# Shaping a minibinder against an (R)-stereoselective amidase

A lone tryptophan marks the chosen site on the (R)-stereoselective amidase of Bacteroidales bacterium Barb6. It shares the site with a tyrosine, many aliphatic residues and several loops. The structures and binding effects described here come from a structure prediction model, so they are presumably fair guesses, but none is a measurement.

Target sequence: MGGEDRHFSAGSRQTIVPYKGWNVCLQVCYDLRFPVWSRNTDNAYDLLIYVANWPAAREWAWRVLLPARAMENMAFICGVNRIGTDGNGVPYNGGSLLFDPKGTALADLSSAEDIVVCTIEKDGLDSFRTKFPAWKDADNFIIKP

Starting binder, 67 residues: QSDNDKLTLIIKQMKEKDGVLAKIILDGELYIHLNEDGRVSFYDEEDPDKEIVIDEDGDVKVVKRKR

Backbone model:
Amino acid sequence: MGGEDRHFSAGSRQTIVPYKGWNVCLQVCYDLRFPVWSRNTDNAYDLLIYVANWPAAREWAWRVLLPARAMENMAFICGVNRIGTDGNGVPYNGGSLLFDPKGTALADLSSAEDIVVCTIEKDGLDSFRTKFPAWKDADNFIIKP
Amino acid sequence: QSDNDKLTLIIKQMKEKDGVLAKIILDGELYIHLNEDGRVSFYDEEDPDKEIVIDEDGDVKVVKRKR
């Protein structure tokens, strides 16, 4: 049974940086409503960082989809957003967030200029993935390219 | 081994200053900046001559960071 699952998906180039035993995935300017870009195949990453200019008008989607991405990908997720108004008059309300793999908020910077320090632990993630191998339960269908 | 089990994030959101809109710092070493032009810069204090830049299309480049 070797080699037949080896494949390359077009447009699935994720930026994953190994750092001190963590695999950190960076997502830039991708719409959270299209989860295929962040899909965590075989637990390839442990922390997903979304760095975005996310408009205030879509704040609810930001707050709902980030924890969903953490849960569905069984990873920590950090969404980082700006505050202020851009050159086109678009307002941004921050709302930078950090979630654990269960969708629990570990940090919420709200809508003001702020700084938060948070420590996350790999052992908890590893134990969770071992006890709840959700990727086995989620393989009930195939999405064709 | 157990020292690598923890990761400390510093998350900062702000109004624009010096072209930077927000940043994340991992363990005081890796810096990830959201820049006002939509690019994301990623660099390591332990390798200050190099910077990974991710543009708005998601294309990744390694550039020399020096001034």

Each variant is built from the best design so far, called the reference, and compared with it. All changes are made in the binder.

(1) N4P/D5N/F42Y is more likely to bind than the start, by the model, and becomes the reference. In the binder's opening loop, Pro4 keeps the backbone hydrogen bond to target Trp22 but leaves target Lys20. Asp5 lies close to the like charge of target Asp123, whereas neutral Asn5 adds hydrogen bonds to the target backbone at Lys122 and Asp123. Tyr42, in strand 4, covers target Val17 and Leu26 as phenylalanine does. Relief of repulsion is a plausible explanation, although no change is tested alone.

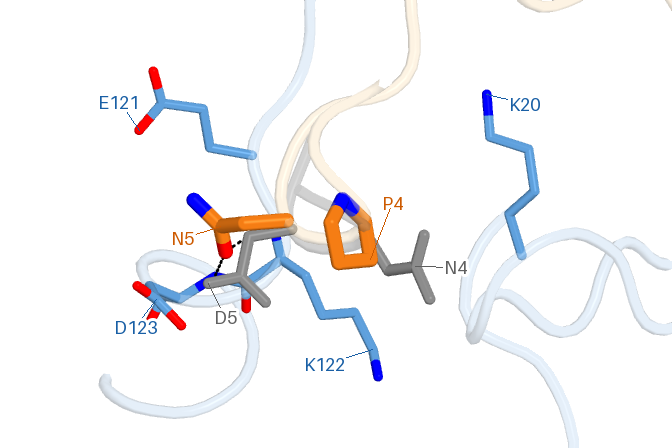
D5N and N4P near target Lys20, Lys122 and Asp123, with old side chains gray, new ones orange and target residues blue. These views use one predicted model apiece and draw its polar contacts as dashes; the text goes by what most predictions agree on, which may be fewer bonds.

(2) P4R leaves the predicted chance of binding about the same, and Pro4 stays. Arginine regains contact with target Lys20 and keeps the bond to target Trp22. Asparagine, proline and arginine all support this backbone bond, which suggests a tolerant position.

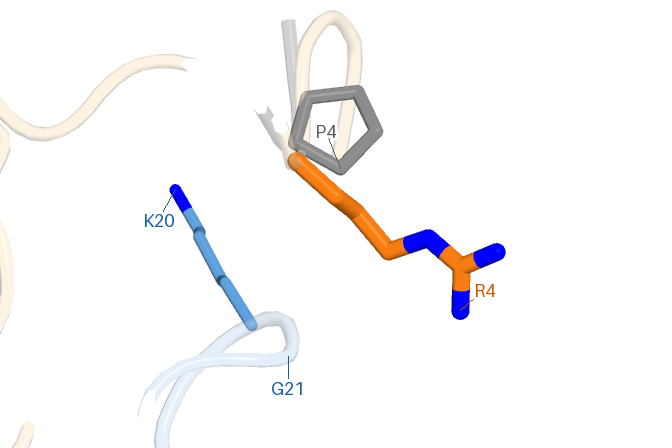
P4R beside target Lys20 and Gly21.

(3) With I54A, the model finds binding about as likely as before, and the change is not kept. Ile54, in strand 5, rests against target Leu26 and Val28, while alanine only grazes Val28. Binder Leu9 gains contact with target Leu98. A large side chain seems dispensable at position 54.

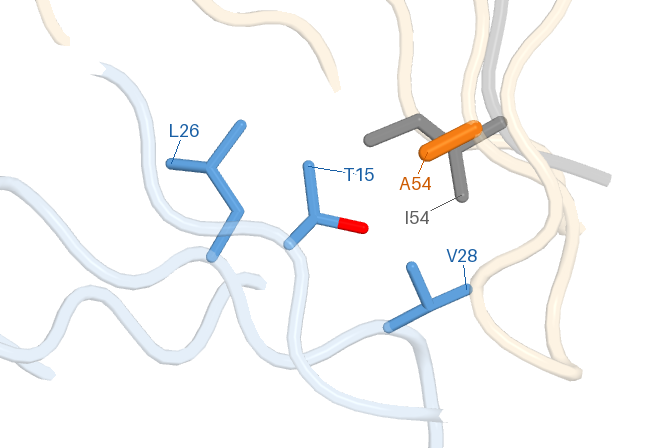
I54A with target Thr15, Leu26 and Val28.

(4) A22T makes binding more likely in the model and is carried forward. Ala22, in strand 2, brushes target Val80 and Asn81, and threonine has no consistent contact here. Elsewhere, binder Met14 reaches target Glu113 and Ile115, and binder Glu16 replaces Leu21 against target Arg82. Direct contacts do not explain the gain, though threonine's preference for strands may help.

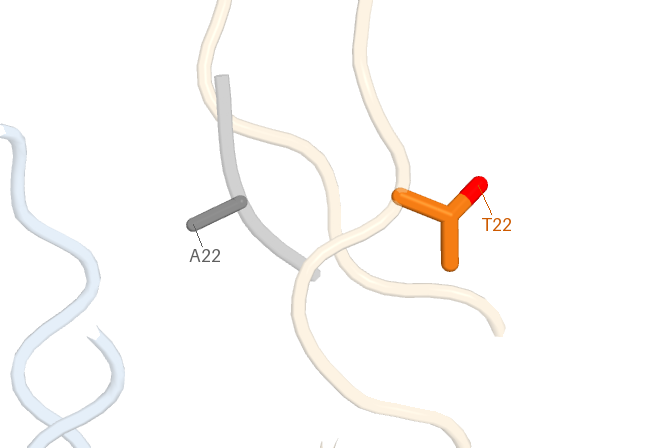
A22T, with the old binder superimposed on the new pose and no target residue near enough to draw.

(5) G38Y/G58L is less likely to bind, by the model, and is dropped. Tyr38, in strand 4, only skims target Val28 and Asn53, adding little over glycine. Leu58, in strand 6, turns a faint contact with target Arg13 into a steady one, but binder Asp59 loses its salt bridge to that arginine. That loss may matter, as may the backbone freedom of either glycine.

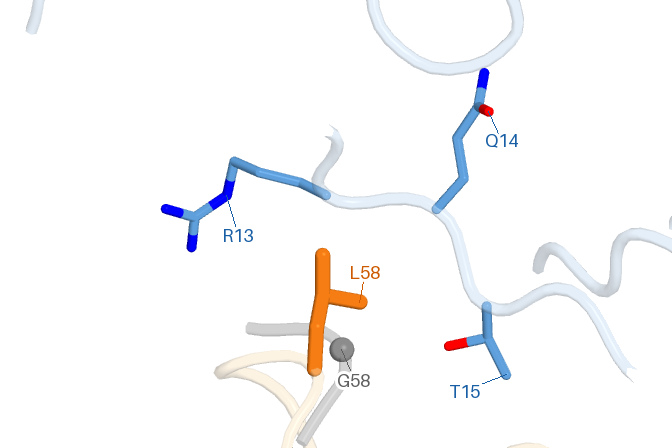
G58L beside target Arg13, Gln14 and Thr15.

(6) For K23L/D27L/E29W, the modelled likelihood of binding falls sharply, and the reference stands. Lys23, in strand 2, lies against target Val51 and Val80 and hydrogen-bonds to target Asn53 and the Ala52 backbone. Leucine offers only nonpolar contact, with target Ile49 and Val80. Loop residue Asp27 and strand 3 residue Glu29 both form salt bridges with target Lys20, which their uncharged replacements cannot do. Trp29 also loses the hydrogen bond to target Tyr19. Leaving Lys20 without these acidic partners is probably costly.

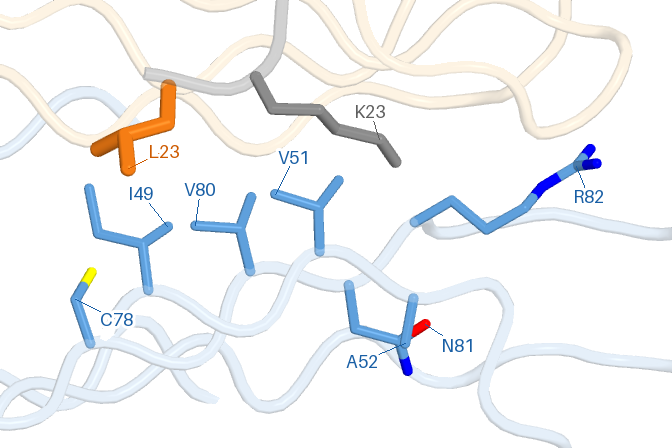
K23L among target Ile49, Val51, Ala52 and Val80.

(7) The model rates L9I/E16N/D59F less likely to bind, so it is set aside. Ile9, in strand 1, keeps the backbone pairing with target Cys118 but trades target Cys78 for Leu47. Loop residue Asn16 stays against target Arg82 and adds a hydrogen bond to target Asn53. Phe59 gives up the salt bridge to target Arg13 and finds no lasting partner. The lost charge pair is one possible cause.

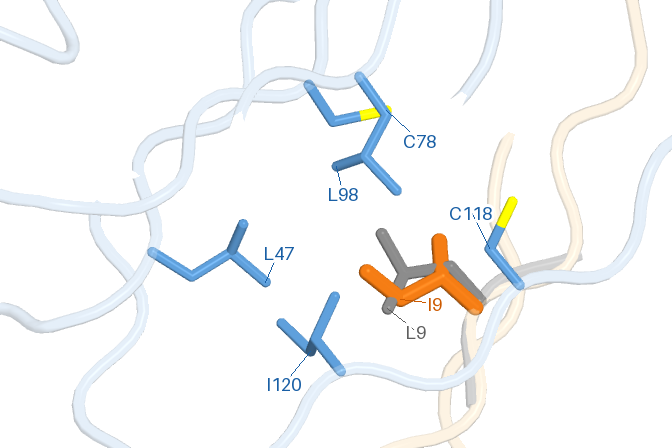
L9I with target Leu47, Cys78, Leu98 and Ile120.

(8) L26I/D27W/H33R is far less likely to bind, by the model, and is discarded. Ile26, in strand 2, still touches target Tyr19 and Val24 but lacks leucine's backbone hydrogen bond to Tyr19. Trp27 forfeits the salt bridge to target Lys20, and Arg33, in strand 3, loses histidine's faint contact with target Val51. Binder Leu9 also slips from target Cys78 and Ile120, and binder Asp59 from target Arg13. Both replacements of Asp27 accompany large losses, suggesting that its charge matters.

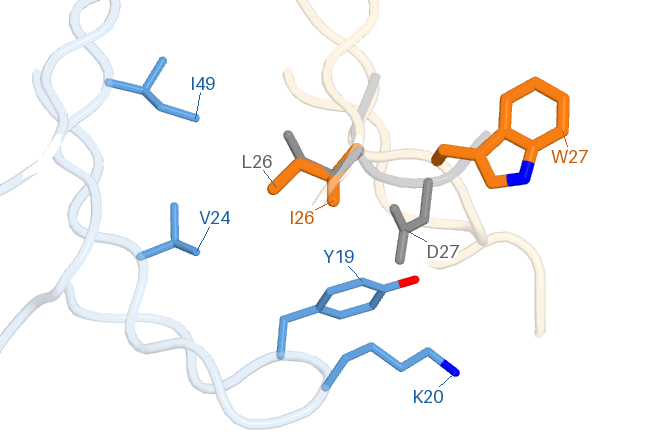
L26I and D27W near target Tyr19, Lys20 and Val24.

(9) I10K/K23L/I54V lowers the predicted chance of binding and is not retained. Lys10, in strand 1, lies more firmly against target Ile115 and Val117 than isoleucine does. Leu23 again sheds lysine's hydrogen bonds and now scarcely reaches target Val80. Val54 withdraws from target Leu26 and only grazes Thr15. Since alanine is tolerated at 54, suspicion falls more on the other changes.

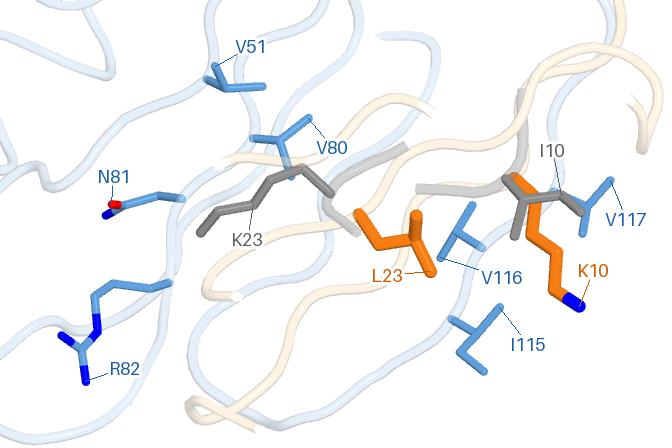
K23L and I10K with target Val51, Val80, Ile115 and Val117.

(10) By the model, K12H/E29D is more likely to bind, and it takes over as the reference. His12, in strand 1, sits against target Ile115 just as lysine does. The shorter Asp29 keeps the salt bridge to target Lys20 but not the hydrogen bond to Tyr19, so that bond appears expendable. Binder Leu9, Ile10 and Leu21 gain contacts with target Leu47, Val117 and Asn53, respectively, while binder Met14 leaves target Glu113 and Ile115. Neither change can be credited alone.

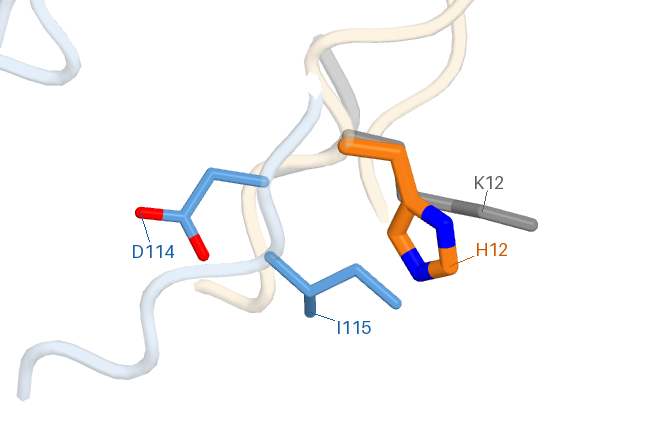
K12H beside target Asp114 and Ile115.

(11) Binding becomes less likely in the model with E16L/K23G, and the reference is unchanged. Leu16 settles against target Arg82, which glutamate only brushes. Lys23 has little target contact in this reference, and glycine has little too. However, binder Leu21 loses target Asn53 and Arg82, and binder Thr22 loses a hydrogen bond it now makes to the target Ala52 backbone. Flexible glycine may unsettle strand 2.

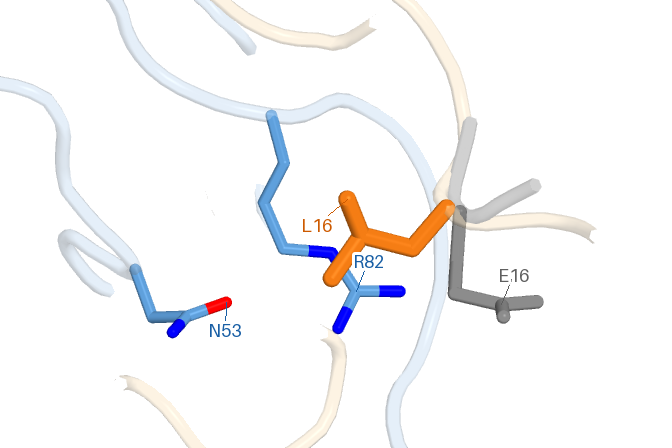
E16L near target Asn53 and Arg82.

(12) N5Q/L26S/L30S is much less likely to bind in the prediction and goes no further. The longer Gln5 keeps the backbone pairing with target Lys122 but loses asparagine's additional hydrogen bonds. Ser26 gives up target Val24 and Ile49, along with the backbone bond to Tyr19. Ser30, in strand 3, still touches that tyrosine. As in variant 8, binder Leu9 leaves target Cys78 and Ile120, hinting that Leu26 helps seat the hydrophobic face.

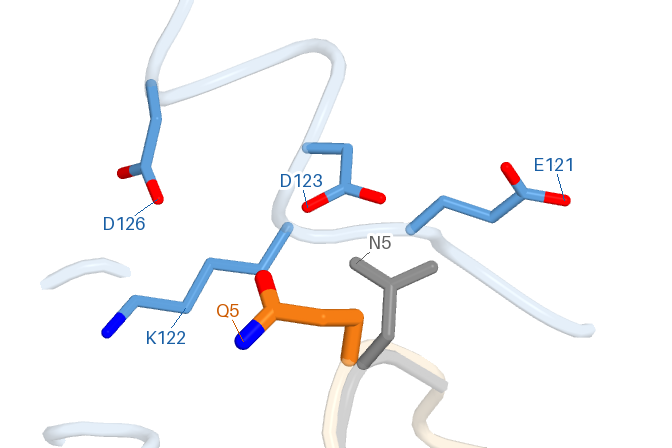
N5Q with target Glu121, Lys122 and Asp123.

(13) The model judges K15P/K23G/E56L less likely to bind, and none of it is kept. Loop residue Pro15 retains lysine's contact with target Ile83 and adds Glu113. Loop position 56 has no stable target partner as either glutamate or leucine. Gly23 again makes only faint contact, and binder Leu21 and Thr22 suffer the same losses as in variant 11. The repetition points toward the glycine without isolating it.

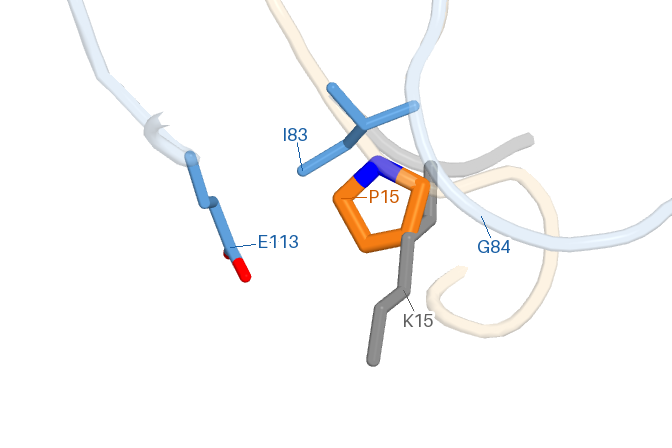
K15P near target Ile83, Gly84 and Glu113.

(14) H12N/L30I reduces the modelled likelihood of binding and is passed over. Asn12 still meets target Ile115, and Ile30 still meets target Tyr19, so the changed residues' contacts offer no explanation. Binder Met14 gains contact with target residues 113 to 115, but binder Leu9 loses target Leu47 and Leu98, and binder Ile10 loses target Val117. Strand 1 may be seated less well.

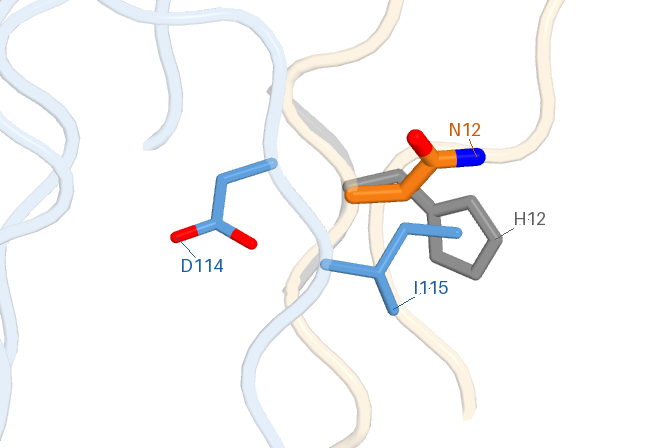
H12N beside target Asp114 and Ile115.

(15) With I10T/I24V, binding is less likely by the model, and the reference holds. Thr10 keeps isoleucine's contact with target Val117, and Val24, in strand 2, stays against target Ile49 and Val80. Binder Leu9, Leu21 and Thr22 lose their links to target Leu98, Asn53 and Ala52, respectively. The smaller side chains may fill this nonpolar surface less fully.

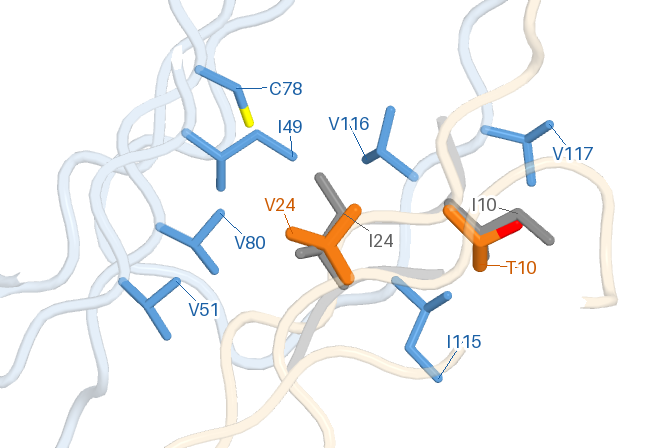
I24V and I10T with target Ile49, Val80 and Val117.

(16) E36K is about as likely to bind as the reference, by the model, and is not adopted. Neither side chain holds a contact with the target, which probably explains why this loop tolerates charge reversal.

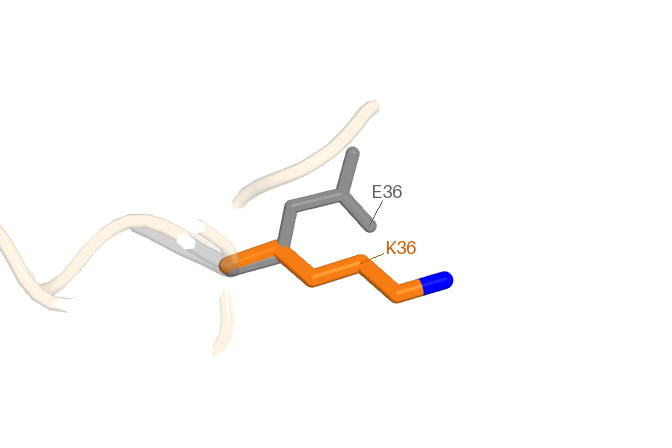
E36K, with no target residue close enough to be drawn.

The best design overall is variant 10, carrying N4P/D5N/K12H/A22T/E29D/F42Y. By the model it is far more likely to bind than the start, and its interface is predicted with confidence.

Final binder: QSDPNKLTLIIHQMKEKDGVLTKIILDGDLYIHLNEDGRVSYYDEEDPDKEIVIDEDGDVKVVKRKR

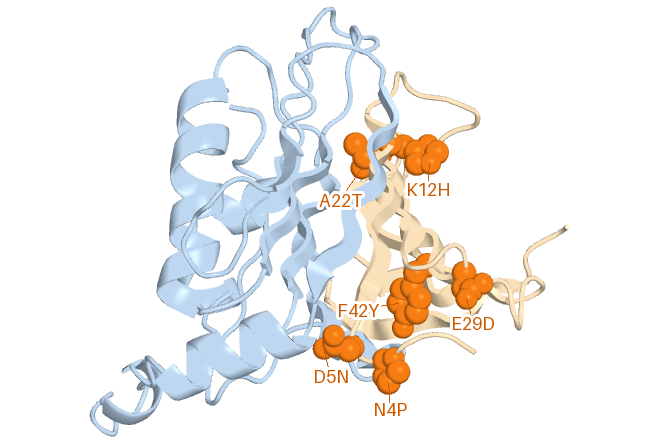
The final complex, with the target pale blue, the binder pale orange and side chains that differ from the start shown as orange spheres.

The predictions favor a binder whose first strand pairs with the target backbone at Asp114, Val116, Cys118 and Ile120. Binder Leu7, Leu9, Ile11, Ile24 and Leu26 supply aliphatic side chains for a surface that includes target Tyr19, Trp22, Ile49, Cys78, Val80 and Ile120. Binder Gln13 hydrogen-bonds to the target around Ser96 and Ser110, though it, Leu7 and Ile11 are never varied. Farther along the interface, binder Leu34 covers target Val51, and aromatic Tyr42 covers target Val17 and Leu26.

The model prefers threonine to alanine at binder position 22. Its best design also has a short neutral amide at 5, near target Asp123, and acids at 27 and 29, facing target Lys20. Positions 4, 36 and 54 tolerate the changes tried. The changes to avoid, all inferred from combined variants, are hydrophobic replacements for those acids, isoleucine or serine at 26, and leucine or glycine at 23.